# Mutants of a nanobody modelled against bacterial Immunity protein 7

The starting design was a 117-residue nanobody (VHH) that sat against a helical surface of Immunity protein 7, from a bacterial polymorphic toxin system. Nothing was measured in the laboratory; every structure and every effect was computed.

Target sequence: MYEFHGWAVLRYHTHDTDFEKQEAHLKILLNFIFDIDTEKVVSIKQRNGLDSFLISGLHNHKAEYVLEIFTRIAELMPGSYGLLYIHDNEEFTDEKNNKFIVWKLARGQVIEQEDNYLSPYIPTVEDPYDKDRFD

Starting design: EVQLVESGGGLVQPGGSLTLSCAASGFTFSDYDMAWYRQAPGKKRELVAYITKKGTPVYMKSVKGRFTISRDNAKNSVYLQMNSLRAEDTAVYYCAAIKTTTRFSYWGQGTLVTVSS

This is the structural model for those sequences.
Amino acid sequence: MYEFHGWAVLRYHTHDTDFEKQEAHLKILLNFIFDIDTEKVVSIKQRNGLDSFLISGLHNHKAEYVLEIFTRIAELMPGSYGLLYIHDNEEFTDEKNNKFIVWKLARGQVIEQEDNYLSPYIPTVEDPYDKDRFD
Amino acid sequence: EVQLVESGGGLVQPGGSLTLSCAASGFTFSDYDMAWYRQAPGKKRELVAYITKKGTPVYMKSVKGRFTISRDNAKNSVYLQMNSLRAEDTAVYYCAAIKTTTRFSYWGQGTLVTVSS
């Protein structure tokens, strides 16, 4: 299972006062997202001059397009910031399959970070297997 | 009939320059955003430069500082000035007209740019 949750504030620059540049960059990004997000896991909202990006879902297997979207945001809209949490229980190493991998979007980069809040996945957010458990 | 006709492609040495032109007809040019895309052999078509109907340009990282997109609404034309050309710029370049309100686009036939010694 490949579980992902993320958010971003979409900005072409860190202090954006040029509405036409913001609109132009956003149009390009939305066109890319439309082509790649066939499962419709992305939501984008505009409120009070803020362009907010949300992504969440669960796939059976690793979905490369999820991180690719964040990489494209970093390229097109380098003023953006946000976080992407991924839990993939099919990761080869026990260390990785029992933690969230966090991707930080900031300053035109997407950088892997350690998760200090919800990891280890078991027992922080999920119970250990118990063959005698009855609910 | 809608037409987008690219011209200005050719063979150029690394470090050289070319200007691509795209002449448009059959639609209200000033209502459309315009773009240049390119496709190298065995690669996906990629955006190079974009210009809004209001004239705001956007450049992909690989060409920023080397390429300049411009438009002339009186001539129904869009241009791509390509400077400091590199071997990786070798591709077929396509002009596109994009109306974002309908998500509709027109495409040209392409012009070949070859950057080689």

Residues are numbered sequentially along each chain, not by an antibody scheme. The binder's CDR2 lay along the target from E20 to I28. Its T56 hydrogen-bonded to target E20 and packed against K21, T52 rested on A24, Y50 met I28, and V58 fitted against A24, H25 and I28. In CDR1, D33 formed a salt bridge with target K27. Framework residues L47 and M60 covered target I28 and L76, respectively, and R103 in CDR3 leaned on target F34.

Each mutant was made from, and compared with, the best design up to that point, called the parent sequence. All mutations were in the binder.

## 1. F104->R

Predicted binding after F104->R was far weaker. In the parent sequence, this CDR3 phenylalanine had no consistent contact with the target, and the mutant could not be placed reliably, so the contacts did not explain the loss. Replacing an aromatic ring with a charged side chain may have disturbed the loop.

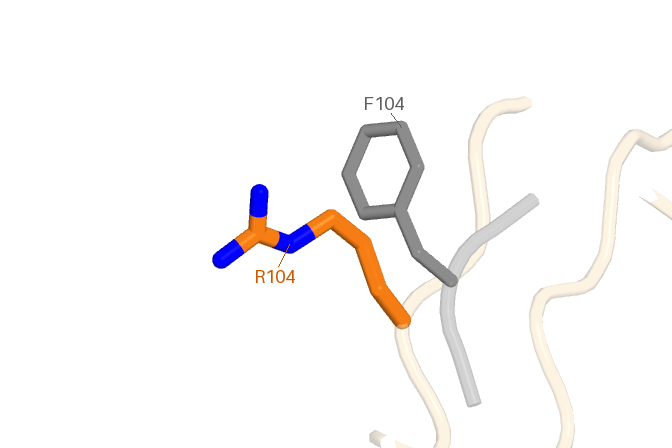
Close-up of F104->R, with the old side chain in gray and the new one in orange; target residues, blue in these close-ups, were too distant to be drawn here. In every panel, a dashed line is a polar contact in that particular model; the text counts only contacts that most of the models share.

## 2. K54->A and V58->W

In silico, the affinity of the mutant carrying K54->A and V58->W declined sharply relative to the parent sequence. Of these CDR2 residues, K54 had only grazed target E20, whereas V58 had nestled against A24, H25 and I28. No dependable binding geometry emerged for the mutant. Tryptophan was plausibly too large for the valine's site, although the two mutations were not separated.

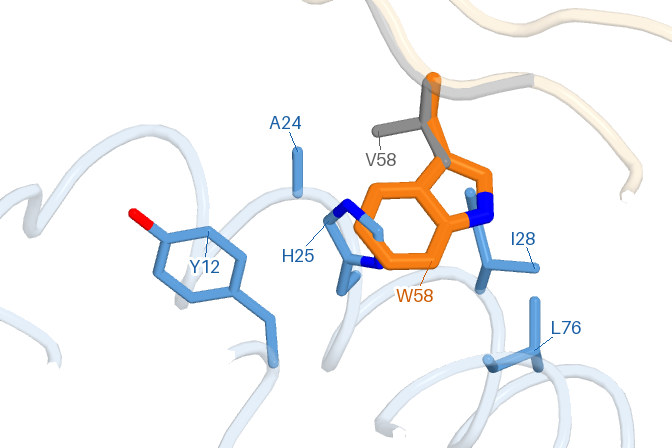
V58->W laid onto the parent's pose, with target Y12, A24, H25, I28 and L76.

## 3. T56->R

According to the prediction, T56->R in CDR2 made the binder much worse at holding the target. Threonine had hydrogen-bonded to target E20 and lain against K21, while the mutant's position on the target was uncertain. Arginine could in principle pair with E20, but its length and its positive charge beside K21 may have outweighed that attraction.

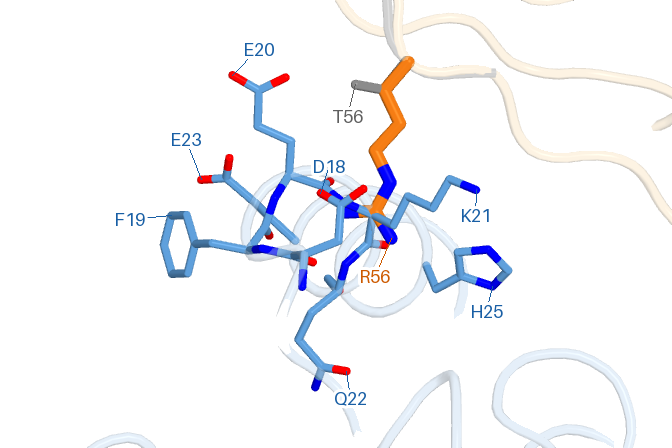
T56->R superimposed on the parent's pose, among target residues including E20, K21 and E23.

## 4. V58->L

Modelled binding after V58->L was weaker. The CDR2 valine had contacted target A24, H25 and I28, and no trustworthy contacts could be assigned to the leucine. Leucine is also hydrophobic, but it is longer and branches farther from the backbone. The loss therefore suggested that size and shape mattered against this part of the helix.

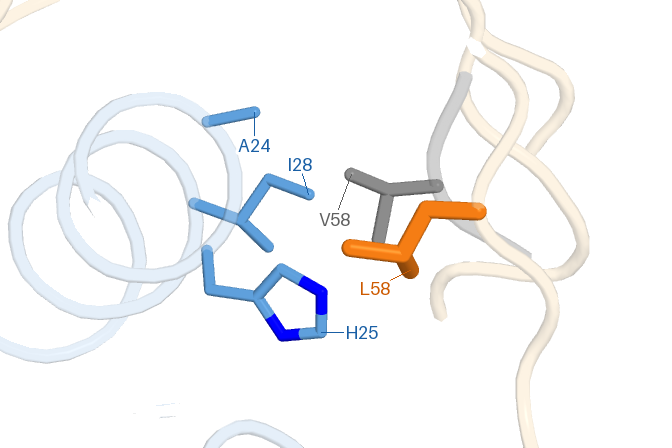
V58->L beside target A24, H25 and I28.

## 5. K54->L

The computed affinity of the K54->L mutant was on par with that of the parent sequence. Lysine and leucine both made only glancing contact with target E20, so the charge at this CDR2 position apparently contributed little. The mutation was not carried forward.

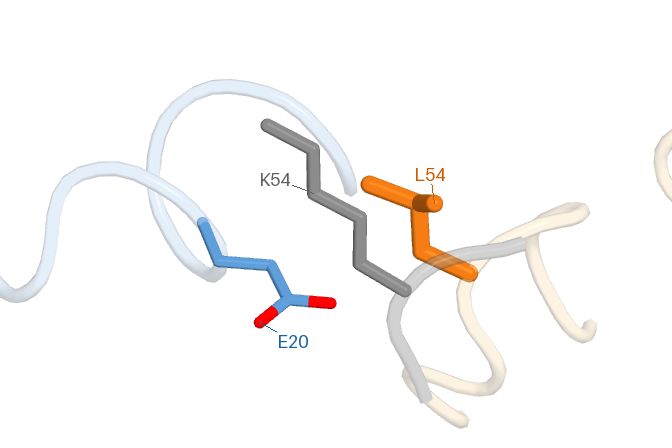
K54->L near target E20.

## 6. K54->N and V58->H

K54->N with V58->H, both in CDR2, was predicted to make the binder far worse at holding the target. The mutant had no well-defined placement. Because position 54 had only brushed target E20 and had tolerated leucine, V58->H was the likelier cause, though it was not tested alone. A larger, polar ring would be expected to fit poorly where valine had met target A24, H25 and I28.

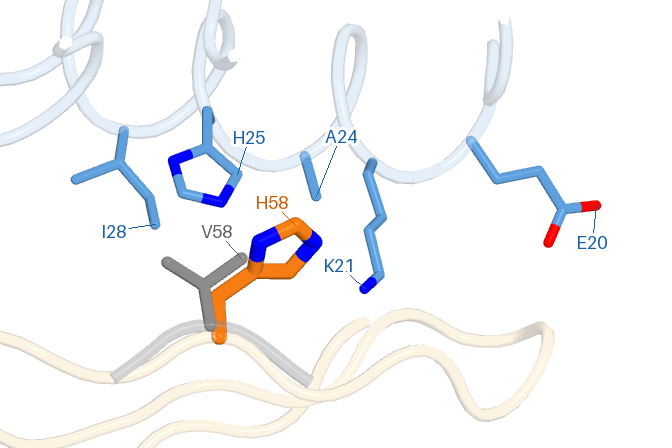
V58->H laid onto the parent's pose, with target E20, K21, A24, H25 and I28.

## 7. D33->Y and R103->Y

Predicted binding after D33->Y and R103->Y was much weaker. D33 in CDR1 had paired with target K27, and R103 in CDR3 had rested on target F34. Neither tyrosine could be located on the target with confidence. Removing the negative charge opposite K27 was a plausible cause, but this mutant alone could not assign the loss to either mutation.

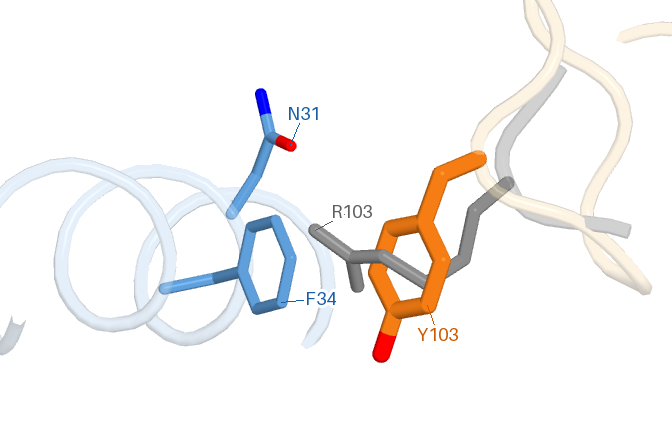
R103->Y overlaid on the parent's pose, beside target N31 and F34.

## 8. T100->L

In silico, the T100->L mutant's affinity declined relative to the parent sequence. The CDR3 threonine had only just reached target K27, and the mutant gave no reliable bound arrangement. So marginal a contact did not readily explain the result. A hydrophobic side chain may have suited this part of the loop less well than a polar one.

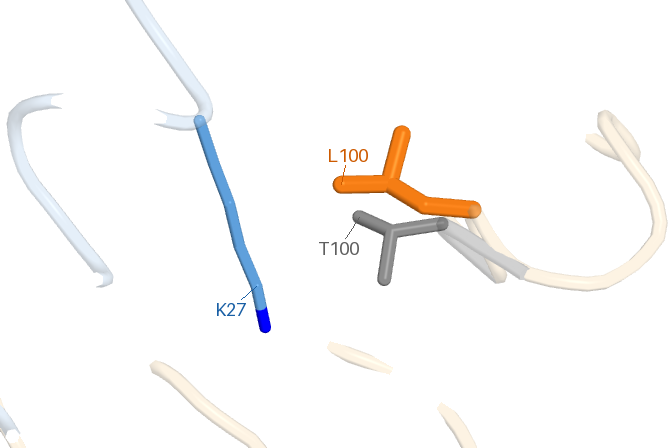
T100->L laid onto the parent's pose, near target K27.

## 9. T100->K and R103->H

According to the prediction, T100->K with R103->H left the binder no better or worse at holding the target. Within CDR3, K100 lost the threonine's faint contact with target K27, while H103 lay against target F34 as arginine had. Both arginine and histidine offer a flat group to an aromatic ring, which may explain the preserved contact, although offsetting effects could not be excluded. The starting design remained the parent sequence.

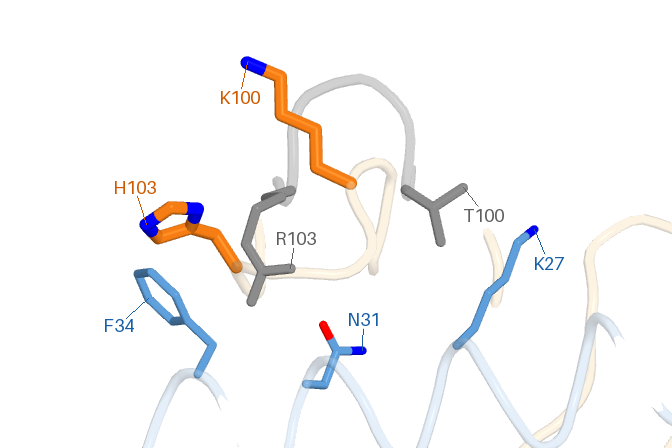
T100->K and R103->H with target K27, N31 and F34.

## 10. T52->W

Computed binding after T52->W was far weaker. This CDR2 threonine had sat directly on target A24, and the mutant's binding geometry was unresolved. An alanine lets a partner approach a helix closely, so there was probably too little room for an indole ring.

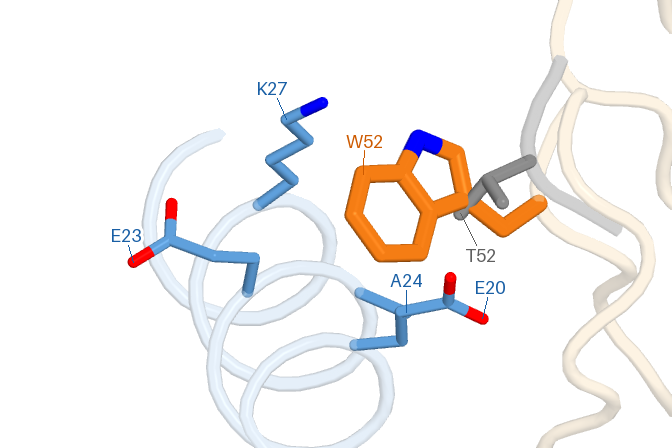
T52->W with target E20, E23, A24 and K27.

## 11. T56->I

The modelled affinity of the T56->I mutant improved over that of the parent sequence. Isoleucine gave up the CDR2 threonine's hydrogen bond to target E20 and packed against both E20 and K21. It keeps threonine's compact, beta-branched shape while offering more nonpolar surface to the carbon stems of these charged residues. Together with the loss after T56->R, this suggested that close packing mattered more here than a polar partner for E20. T56->I was carried forward.

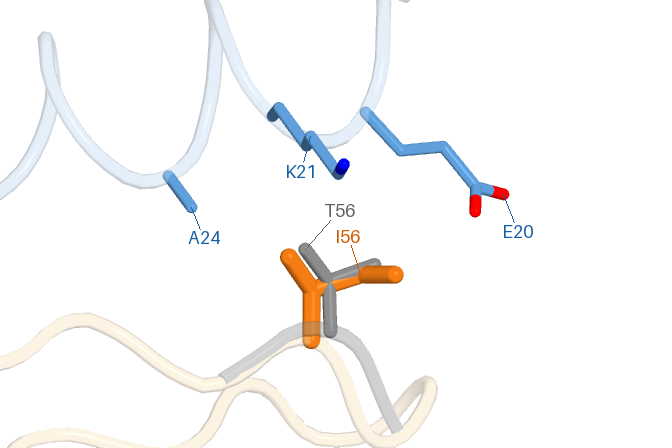
T56->I against target E20, K21 and A24.

## 12. K53->D and R103->Y

K53->D with R103->Y was predicted to make the binder better at holding the target. In CDR2, K53 had made no lasting contact, whereas D53 formed a salt bridge with target K27. In CDR3, Y103 kept the contact with target F34 and extended across L30 and N31. A salt bridge between binder K54 and target E20 was lost.

The complementary charge, the broader aromatic packing or both could have produced the gain. The result also pointed to D33->Y as the likelier liability in mutant 7, which shared R103->Y. Both K53->D and R103->Y joined T56->I in the parent sequence.

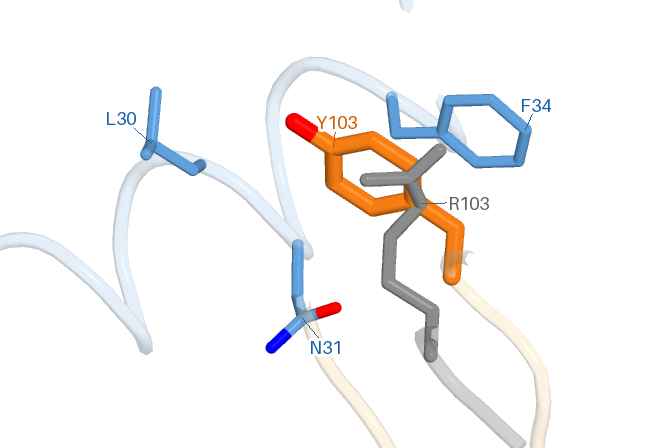
R103->Y against target L30, N31 and F34.

## 13. K54->R

Predicted binding after K54->R was about the same. In the current parent sequence, this CDR2 lysine formed a salt bridge with target E23, and arginine paired with E20 instead. Exchanging one glutamate for another apparently brought no net benefit, consistent with the position's earlier tolerance of leucine. K54 was retained.

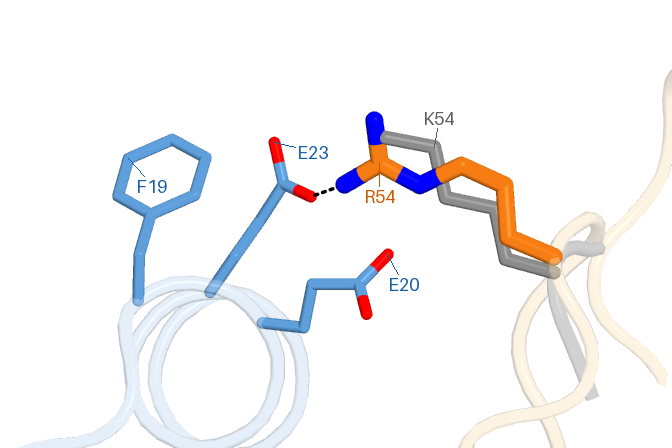
K54->R with target F19, E20 and E23.

## 14. T52->Q and T100->N

In silico, the affinity of the mutant carrying T52->Q and T100->N fell far below that of the parent sequence. T52 in CDR2 had rested on target A24, and T100 in CDR3 by now lay against target K27. The mutant could not be positioned with any certainty. Glutamine, like tryptophan, may have been too large opposite A24, but position 100 had also been sensitive to leucine, so either mutation could have contributed.

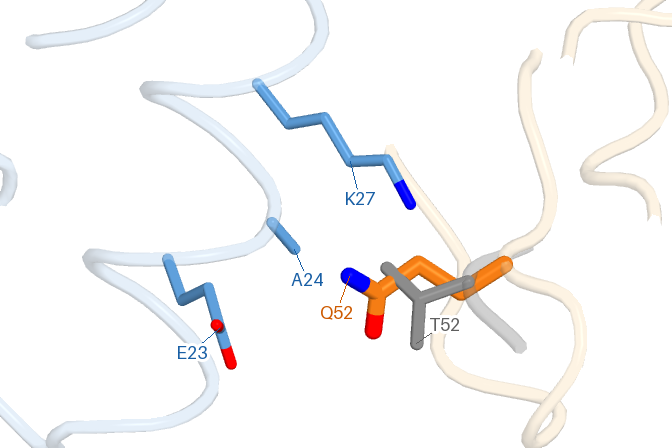
T52->Q near target E23, A24 and K27.

## 15. T100->E

According to the prediction, T100->E in CDR3 made the binder worse at holding the target. Glutamate preserved the packing against target K27 and added a salt bridge to it, and binder K61 gained a contact with target E75. However, binder D53 lost its own salt bridge to K27. The new carboxylate may have competed for a lysine that was already well paired, displacing a more useful interaction. T100 was kept.

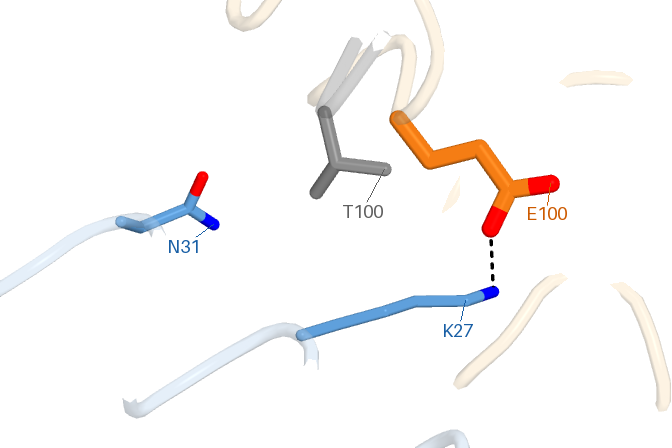
T100->E with target K27 and N31.

## 16. K99->E

Modelled binding after K99->E was stronger. Neither side chain at this CDR3 position made a persistent contact with the target, but the surrounding interface shifted. Binder Y37, in the framework, gained a hydrogen bond to target N31, while binder I98 came to rest on N31 and binder Y50 on K27. Packing was lost between binder T100 and target K27, and between binder Y103 and target F34.

The benefit thus appeared to be indirect. The charge reversal may have altered how CDR3 sat, or made the region facing K27 more negative without competing for a salt bridge. K99->E was carried forward.

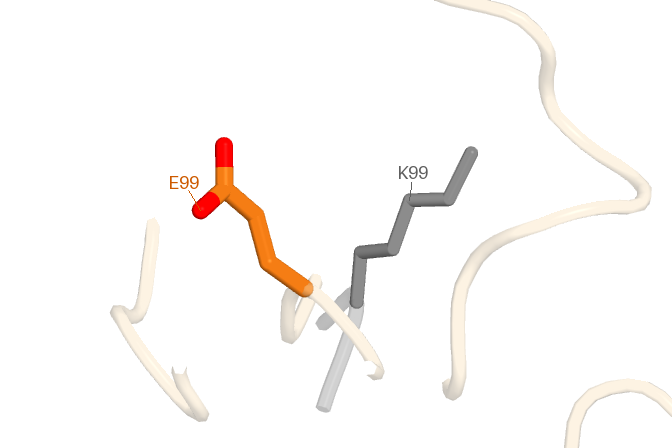
K99->E, with no target residue near enough to be drawn.

## 17. S105->R

The computed affinity of the S105->R mutant declined relative to the parent sequence. Arginine maintained the CDR3 serine's hydrogen bond to target N31 and added a salt bridge with target D35. Nearby, however, binder I98, Y103 and F104 lost their packing against target N31, K27 and F34, respectively. Accommodating the long side chain probably shifted the loop, at a cost that the new charge pair did not repay. S105 was retained.

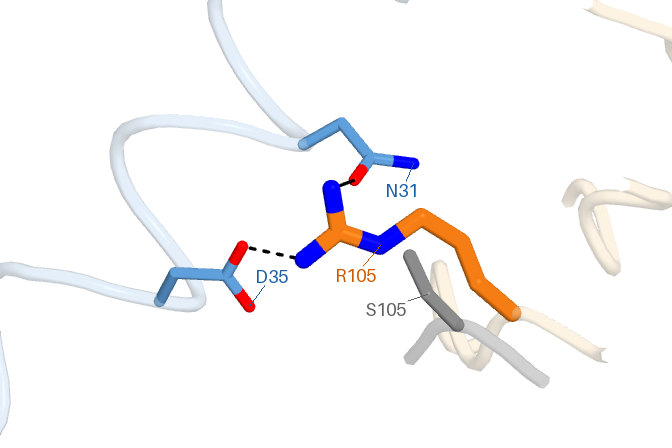
S105->R with target N31 and D35.

## Final design

The best design was mutant 16, which carried K53->D, T56->I, K99->E and R103->Y. Its predicted binding was far stronger than that of the starting design, and its interface was modelled with confidence.

Final sequence: EVQLVESGGGLVQPGGSLTLSCAASGFTFSDYDMAWYRQAPGKKRELVAYITDKGIPVYMKSVKGRFTISRDNAKNSVYLQMNSLRAEDTAVYYCAAIETTTYFSYWGQGTLVTVSS

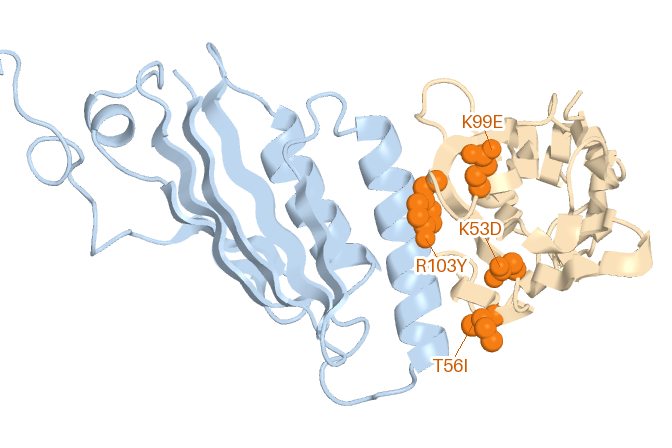
The whole final complex, with the target in pale blue, the binder in pale orange and the side chains that differ from the start as orange spheres.

## What the predictions favored against this target

The predictions favored compact side chains where CDR2 approached the target helix. In the final design, binder T52 met target A24, I56 covered E20 and A24, and V58 fitted against A24, H25 and I28. All three are beta-branched. Larger hydrophobic residues bordered them, with binder L47 and Y50 on target I28 and M60 on target L76, although these were never varied.

Around target K27, the favored arrangement was acidic, with salt bridges from binder D33 and D53 flanked by the rings of Y50 and Y103. Glutamate was also preferred to lysine at binder position 99, despite making no steady contact. Farther along the helix, aromatic packing combined with hydrogen bonds. Binder Y103 spanned target K27, L30 and N31, F104 covered target F34, and I98 rested on N31, which hydrogen-bonded to Y37, S105 and the backbone of Y103.

The predictions disfavored larger side chains at binder positions 52 and 58, arginine at 56, 104 or 105, leucine or glutamate at 100, and probably the loss of D33. Position 54 accepted leucine or arginine with little effect. An added salt bridge was no guarantee of better predicted binding: at positions 100 and 105 it came at the expense of existing contacts, and the smaller threonine and serine were preferred.